Substitutions in a minibinder against FMN-dependent NADH-azoreductase

The starting design is a helical minibinder of 90 residues, modelled with its second and fourth helices lying against FMN-dependent NADH-azoreductase from Hexacorallia.

Target sequence: MARLFSLRNTRLLLKRTSNIPLFKHVGGIRSCSYISAFPGEVKSSDDLRKTEKRVQILHLNCSGSDEKSWTGIASKAFFKSYKEANPNHVIQEVNLWDKELLQYNLSHVASKMRMVTGQEIPGDRENITLVETMIKTLFSADKLVVSSPMWNFSIPYVLKQYIDCIVQPGLTFQETTTGPKGLVTGRPLLLVTSSGGDYTKEDMTKLDFQVPYLKVIFGFIGFTDVRHIYVNNTAHEERGQLLEYIDKAVNKEVKQF

Starting binder sequence: MSREEMIEALEEFARRDPQRLFWAVVEYYREFVENNDDIDDIIEFAERILEVLEDALDSSFGDDDEYRDALEEFIDILRKALEKLRRRRR

Backbone model:
């Protein structure tokens, strides 16, 4: 049986005594027979033997257009330099605008309850498998890159939809006696963002509901090493200066990411 | 968590954090069933959860239709689970 979300020895709450399908394998990934639910299969996460495993990078892309978005320009520049420095690394881009994401709602939780009580109906397994495969893809990545413009001081709704699907008790975080603990550990996160103004200035920081939120929610599930390429003042700076800034920021980050 | 701690948490979620209520029901029921072989204890626990959900439904009139629909659905699921458990006991 395929090891849902445990391909990298990550524990999924698999309990042999109850035989509950959602948590057949130990670790943060539930057991299902499915390997991938995303277009463009995620590369296999085999044994940790270095000669047989290539580093996997997942890029969650929320940009509208690479050529017209400063976020897209910066992320494209980053991956161009990254690939040149790391030709053996595998990069999978998921454009969240091109995905039909699950409308995560309380009916998905009902599917879980029906399965836990032995009352599965048609569609329940597919709903749960879709979410668990998204989480498996996240766990299979050695590094995560999230590119997102600032919309309405915050994130685009498709990124929030992705977050709501993958932030799952028992899979990406677990409750403990001292509070919740993230399970998606040991991986750096690179945020690539842009904005017309500079939201790092003291009088503007209170208006930023994008980067602080992203740091909180990804930190909540275990991303404690967070790096950031921030292209600011895009409404005020000349294009050449912004491109020069991006080149410097990208080159610095590729060396350390 | 003890059974009483689980029920108290569910009651608190029903009052203050309805989104977490349904997640907690799934996780607490699963955990209790996995760690308890006594069918009478499982029935009692399921009955306590059902009471929490029924009380939440009674107090939610005029609220979000999706929340009320989920309460009704979970109540139905638990009633059916109880029917199965009671038949196994007999």
């Amino acid at each position: 049986m395929a090891r849902l979300f445990s391909l990298r020895n990550t524990r999924l709450l698999l309990k042999r005594t109850s035989n509950i399908p959602l948590f057949k394998h130990v670790g943060g990934i539930r057991s299902c027979s499915y390997i991938s639910a995303f277009p463009g299969e995620v590369k296999s996460s085999d044994d940790l033997r270095k000669t047989e495993k290539r580093v996997q990078i997942l890029h969650l892309n929320c940009s509208g257009s690479d050529e017209k978005s400063w976020t897209g320009i910066a992320s494209k520049a980053f991956f161009k330099s990254y690939k040149e420095a790391n030709p053996n690394h595998v990069i999978q881009e998921v454009n969240l605008w091109d995905k039909e994401l699950l409308q995560y709602n309380l009916s998905h939780v009902a599917s879980k309850m029906r399965m836990v009580t032995g009352q599965e109906i048609p569609g329940d397994r597919e709903n749960i498998t879709l979410v668990e495969t998204m989480i498996k893809t996240l766990f299979s990545a050695d590094k995560l890159v999230v590119s997102s413009p600032m919309w309405n001081f915050s994130i685009p709704y498709v990124l929030k939809q992705y977050i709501d699907c993958i932030v799952q008790p028992g899979l990406t975080f677990q409750e403990t006696t001292t509070g919740p603990k993230g399970l998606v550990t040991g991986r750096p996160l690179l945020l690539v963002t842009s904005s017309g103004g500079d939201y790092t200035k003291e009088d503007m920081t209170k208006l930023d509901f994008q980067v602080p939120y992203l740091k909180v929610i990804f930190g909540f599930i275990g991303f404690t090493d967070v790096r950031h390429i921030y292209v600011n003042n895009t409404a005020h700076e000349e294009r050449g200066q912004l491109l020069e800034y991006i080149d410097k920021a990208v080159n610095k980050e590729v060396k350390q990411f | 968590m003890s059974r009483e701690e689980m029920i108290e948490a569910l009651e608190e979620f029903a009052r203050r954090d309805p989104q977490r209520l349904f997640w907690a029901v799934v996780e607490y029921y699963r955990e209790f069933v996995e760690n308890n072989d006594d069918i009478d204890d499982i029935i009692e626990f399921a009955e306590r959860i059902l009471e929490v959900l029924e009380d939440a439904l009674d107090s939610s009139f005029g609220d979000d239709d999706e929340y009320r629909d989920a309460l009704e659905e979970f109540i139905d699921i638990l009633r059916k689970a109880l029917e199965k458990l009671r038949r196994r006991r007999r």

Binder residues F22, W23, V26, Y29, F74 and I77 cover a largely nonpolar helical face of the target that includes L106, V109, M113 and V116. Salt bridges join binder R20 to target E175 and binder E73 to target R114. All structures and effects here come from computation, with no experimental measurement. Substitutions are always in the binder, and each mutant is compared with the parent sequence, meaning the best design up to that point.

1. A24N and V26P both alter helix 2, where A24 has no stable target contact and V26 rests on target K112 and M113. Relative to the parent sequence, the pair makes a better predicted binder, and both substitutions are kept. P26 retains the valine's partners, while N24 grazes target P169 and E175. The binder resettles, giving up some contacts but bringing its M1, E5 and E27 against target T176, T177 and P169, respectively. This wider footprint may explain the gain, though neither substitution can be credited alone.

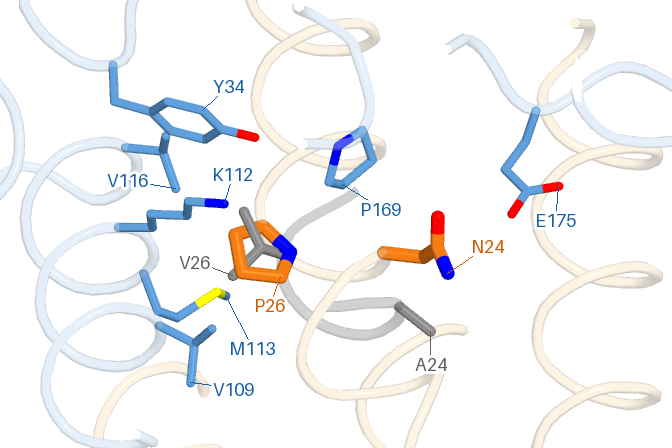
V26P and A24N near target K112, M113, P169 and E175, with old side chains in gray, new ones in orange and target residues in blue. Here and below, any dashes link polar atoms that lie close in one sampled model; the text goes by what most predictions agree on, which may be fewer bonds.

2. Y67L and F74L replace aromatic residues of helix 4: Y67 touches target L106, and F74 covers target V109, A110 and M113. The mutant is predicted to engage the target more strongly than the parent sequence does, and it becomes the new parent. L67 makes no lasting contact, and L74 lies on target M113. As the binder shifts, its N24 forms a hydrogen bond to target E175 and its P26 reaches target V109. Smaller side chains on helix 4 may let helix 2 sit more closely.

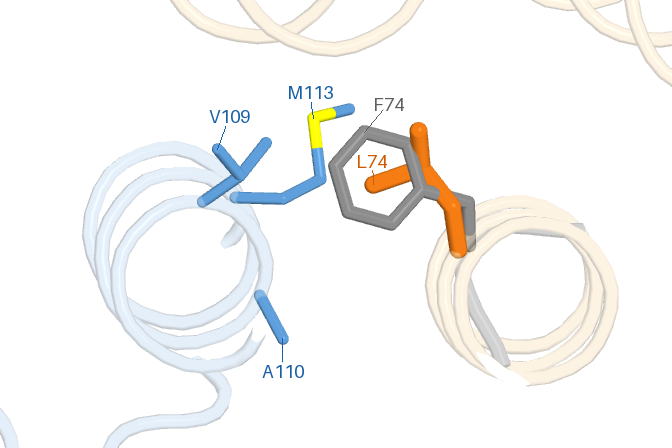
F74L beside target V109, A110 and M113.

3. E27L and E73R remove two glutamates. E27 lies against target P169 and G170, while E73 touches target A110 and pairs with R114. By prediction, this mutant binds worse, and it is set aside. L27 meets target L4 and P169, but R73 only brushes A110 and the salt bridge is gone. Placing a positive charge near target R114 is a plausible cost, although L27 may contribute.

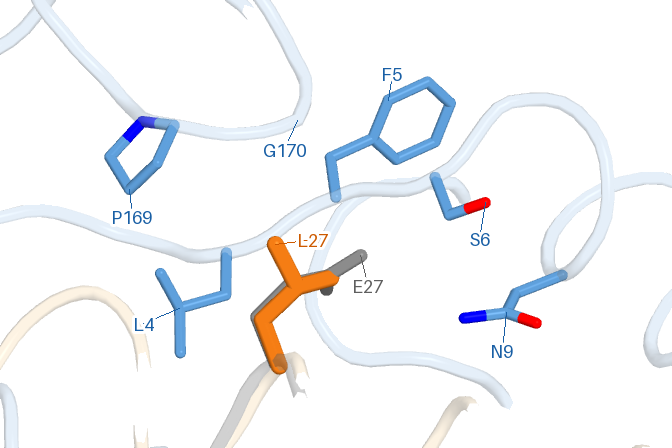
E27L near target L4, P169 and G170, with the old binder overlaid on the new pose.

4. A46T in helix 3 and R86E in helix 4 change residues that have no regular contact with the target. The pair yields a roughly equivalent predicted binder, so the parent sequence stands. Neither new side chain settles on the target, which probably explains the lack of effect. Elsewhere, binder L78 gains contact with target M113, and binder N24 loses its hydrogen bond.

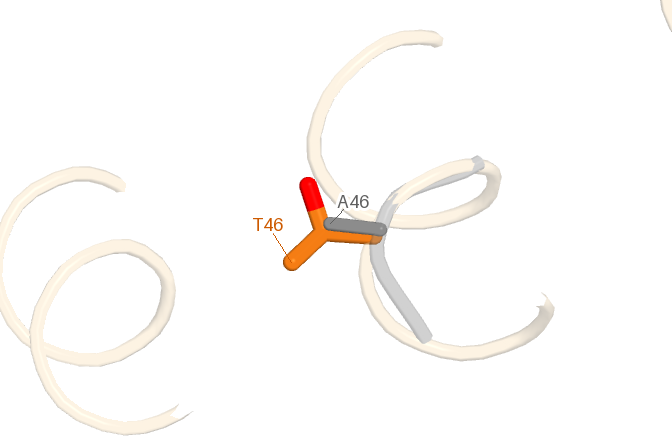
A46T, with the old binder overlaid on the new pose and no target residue near enough to draw.

5. P26A removes a ring that contacts target V109, K112 and M113, and L67F enlarges a residue with no consistent partner. The mutant is expected to engage the target about as strongly as the parent sequence, and it is not kept. A26 keeps target K112 and M113 but loses V109, while F67 reaches target L106. The loss and the gain may offset each other.

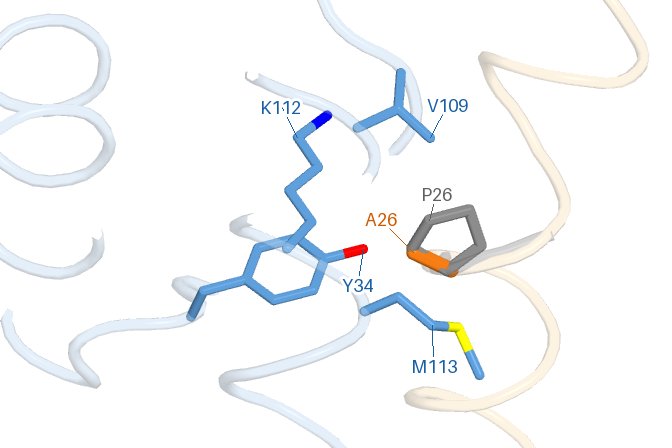
P26A near target V109, K112 and M113, with the old binder overlaid on the new pose.

6. A9L changes a helix 1 residue with no stable target contact, and W23M replaces a tryptophan resting on target P169. This mutant binds better in the model, and both substitutions carry forward. L9 lightly touches target T176, M23 stays on target P169, and binder N24 now presses against that proline too. Flexible methionine may fit this loop more easily than a rigid indole, but its effect is not separated from that of L9.

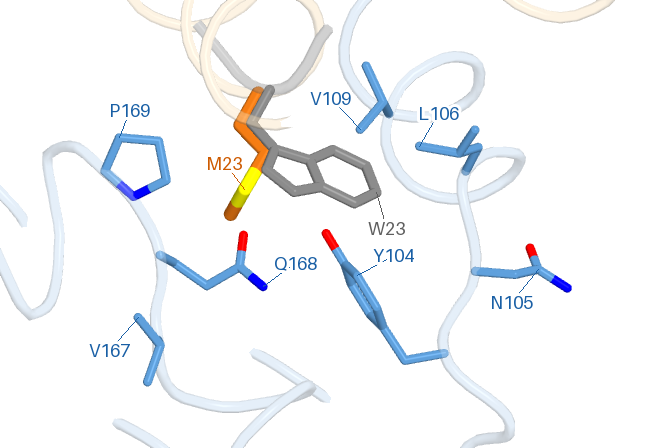
W23M among target Y104, V109, V167 and P169.

7. E27N shortens and neutralizes the side chain on target P169 and G170, while A70L enlarges one that just reaches target L106. Together they make a poorer predicted binder than the parent sequence and are dropped. N27 forms a hydrogen bond to the backbone of target P169. L70 sits on target L106, but binder F22 loses its contact there. The leucine may displace F22, or the glutamate may be missed; new contacts alone do not ensure a gain.

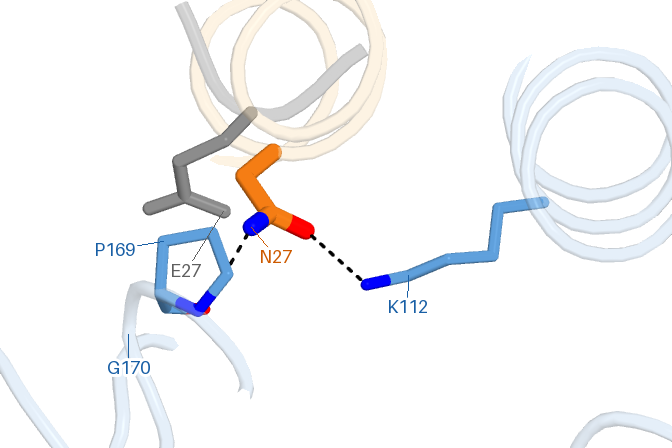
E27N beside target K112, P169 and G170.

8. M23F replaces the methionine on target P169, and L78R replaces a leucine in light contact with target M113. The mutant is predicted to engage the target far less strongly than the parent sequence, and it is discarded. No reliable bound arrangement emerges, so contacts cannot explain the result. Position 23 has already accommodated tryptophan, which makes a charged R78 in nonpolar surroundings a reasonable but unproven suspect.

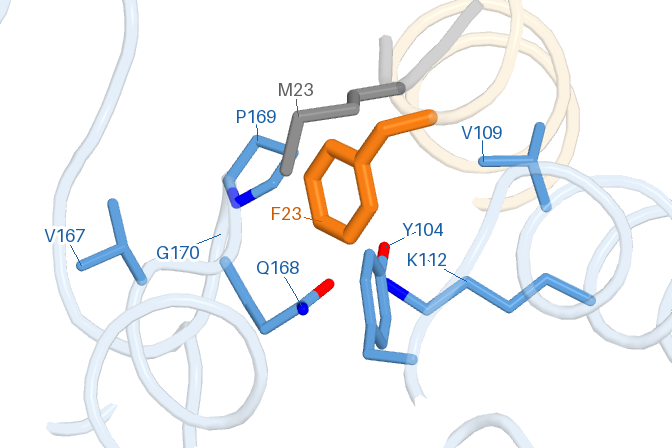
M23F near target Y104, V109 and P169, with the mutant overlaid on the earlier design's pose.

9. F22I and R30K alter helix 2, where F22 spans target L106 and V109 and R30 leans on target V116. Computed binding is about equal, and the parent sequence stays. I22 holds only target V109, while K30 keeps target V116 and adds Y34. Each substitution preserves the side chain's general character, which may explain the tolerance.

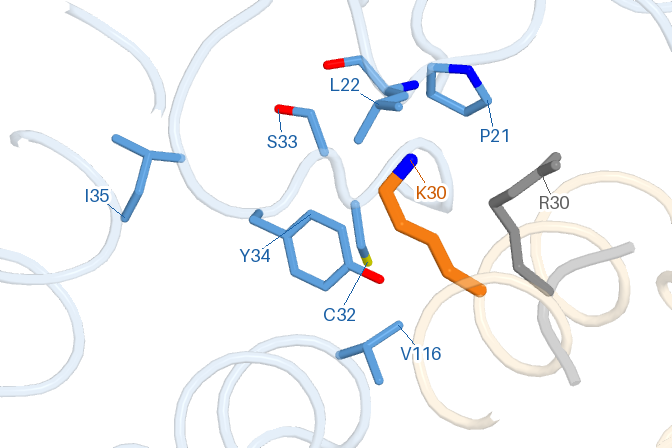
R30K near target Y34 and V116.

10. M23L and N24Y change neighbours that both touch target P169, with N24 also hydrogen-bonded to target E175. The pair makes a much poorer predicted binder and is not retained. L23 stays on P169, and Y24 keeps the asparagine's contacts while adding target F173, so local contacts do not explain the large drop. The bulky tyrosine or branched leucine may disturb the seating, since binder F13 leaves target E175 and binder P26 leaves target V109.

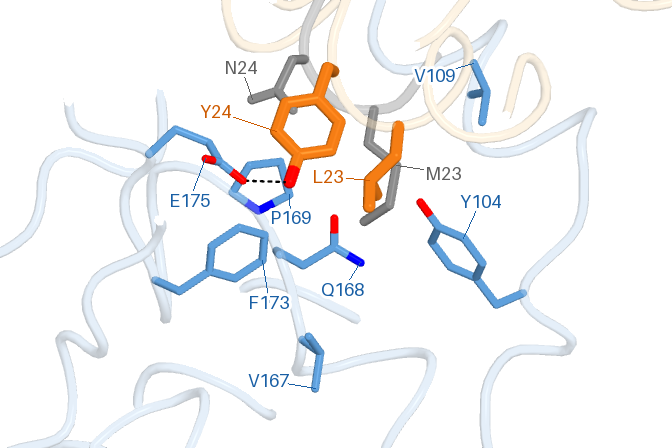
M23L and N24Y near target P169, F173 and E175.

11. M1F replaces the residue lying along target E175, T176 and T177, and L74M replaces a leucine that now touches target V109 and M113. The mutant is modelled to engage the target less strongly than the parent sequence, which remains in place. F1 keeps the same partners, whereas M74 holds only M113. Lost packing against target V109 may matter, though a poorer fit of F1 is also possible.

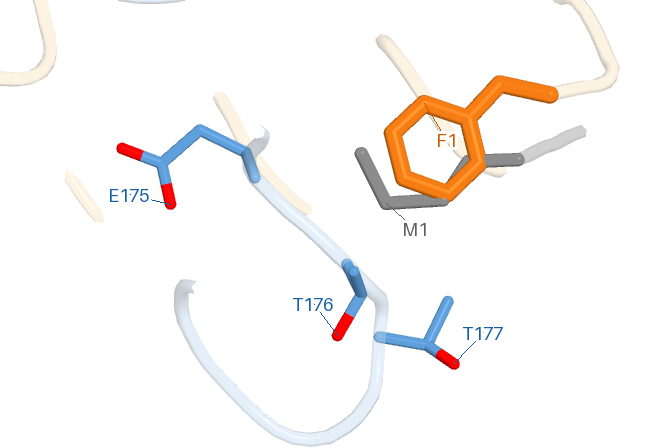
M1F beside target E175, T176 and T177.

12. N24Q lengthens the amide that touches target P169 and bonds to E175, and A70I enlarges the alanine at the edge of target L106. The mutant is expected to bind about equally and is not adopted. Q24 touches E175 without the hydrogen bond or the P169 contact, while I70 covers target L106 and A110. Added nonpolar packing may compensate for what position 24 gives up.

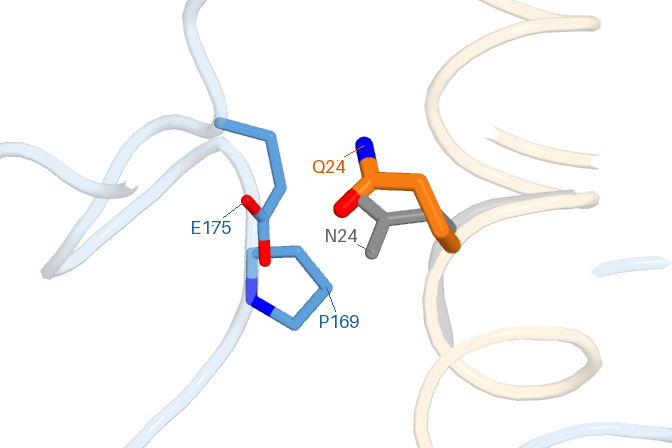
N24Q near target P169 and E175, with the old binder overlaid on the new pose.

13. A70G and K80N shorten residues that only skim target L106 and Q119, respectively. The pair gives a predicted binder comparable to the parent sequence, so neither is kept. G70 and N80 make the same faint contacts, suggesting that the original side chains contribute little.

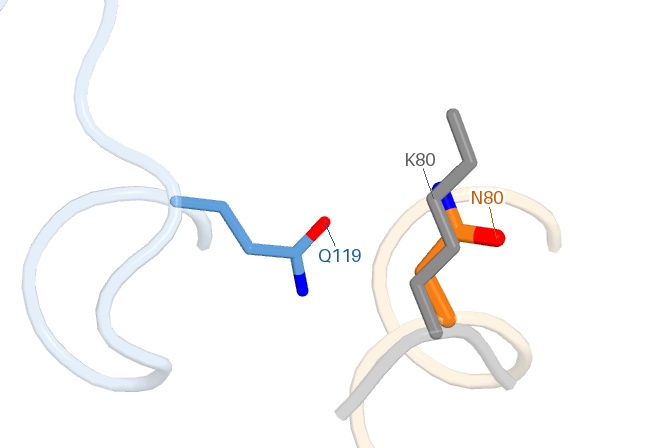
K80N beside target Q119.

14. R20E and E73R reverse the charges that pair with target E175 and R114, respectively. The mutant is predicted to engage the target far more weakly than the parent sequence, and it is rejected. E20 puts a negative charge close to E175, R73 merely grazes target S107 and A110, and binder N24 loses its hold on target P169 and E175. Broken salt bridges and charge repulsion are the likely causes.

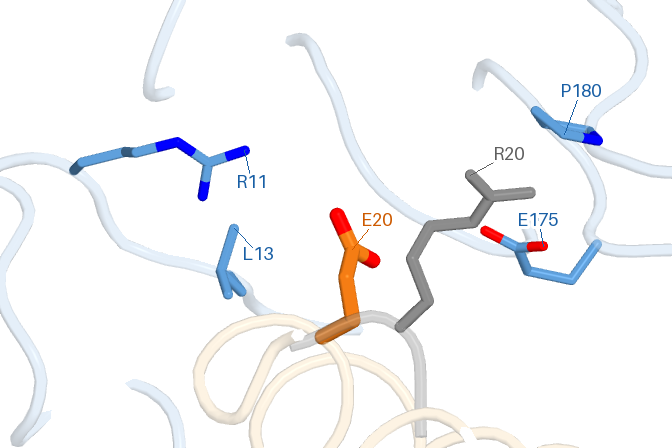
R20E near target R11, L13, E175 and P180.

The best design overall is mutant 6, which carries A9L, W23M, A24N, V26P, Y67L and F74L and is predicted to bind far better than the starting design, with a confidently modelled interface.

Final binder sequence: MSREEMIELLEEFARRDPQRLFMNVPEYYREFVENNDDIDDIIEFAERILEVLEDALDSSFGDDDELRDALEELIDILRKALEKLRRRRR

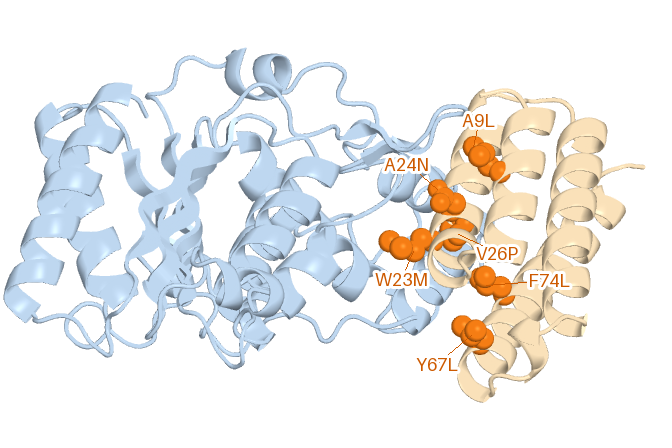
The final complex, with the target in pale blue, the binder in pale orange and side chains that differ from the start as orange spheres.

The predictions favor nonpolar cover over target L106, V109, M113 and V116, supplied by binder F22, P26, Y29, L74 and I77. Around target P169 and E175 to T177, they favor a flexible methionine at binder position 23, a small hydrogen-bonding amide at 24 and glutamate at 27, supported by binder M1, E5 and F13. They also favor complementary charges: positive at binder position 20 for target E175, and negative at 73 for target R114.

Binder position 70 appears less demanding, and conservative changes at 22 and 30 are tolerated. The changes to avoid most are reversed charges at the salt bridges, F23 combined with R78, and L23 combined with Y24. Because all substitutions come in pairs, these preferences at single positions remain inferences.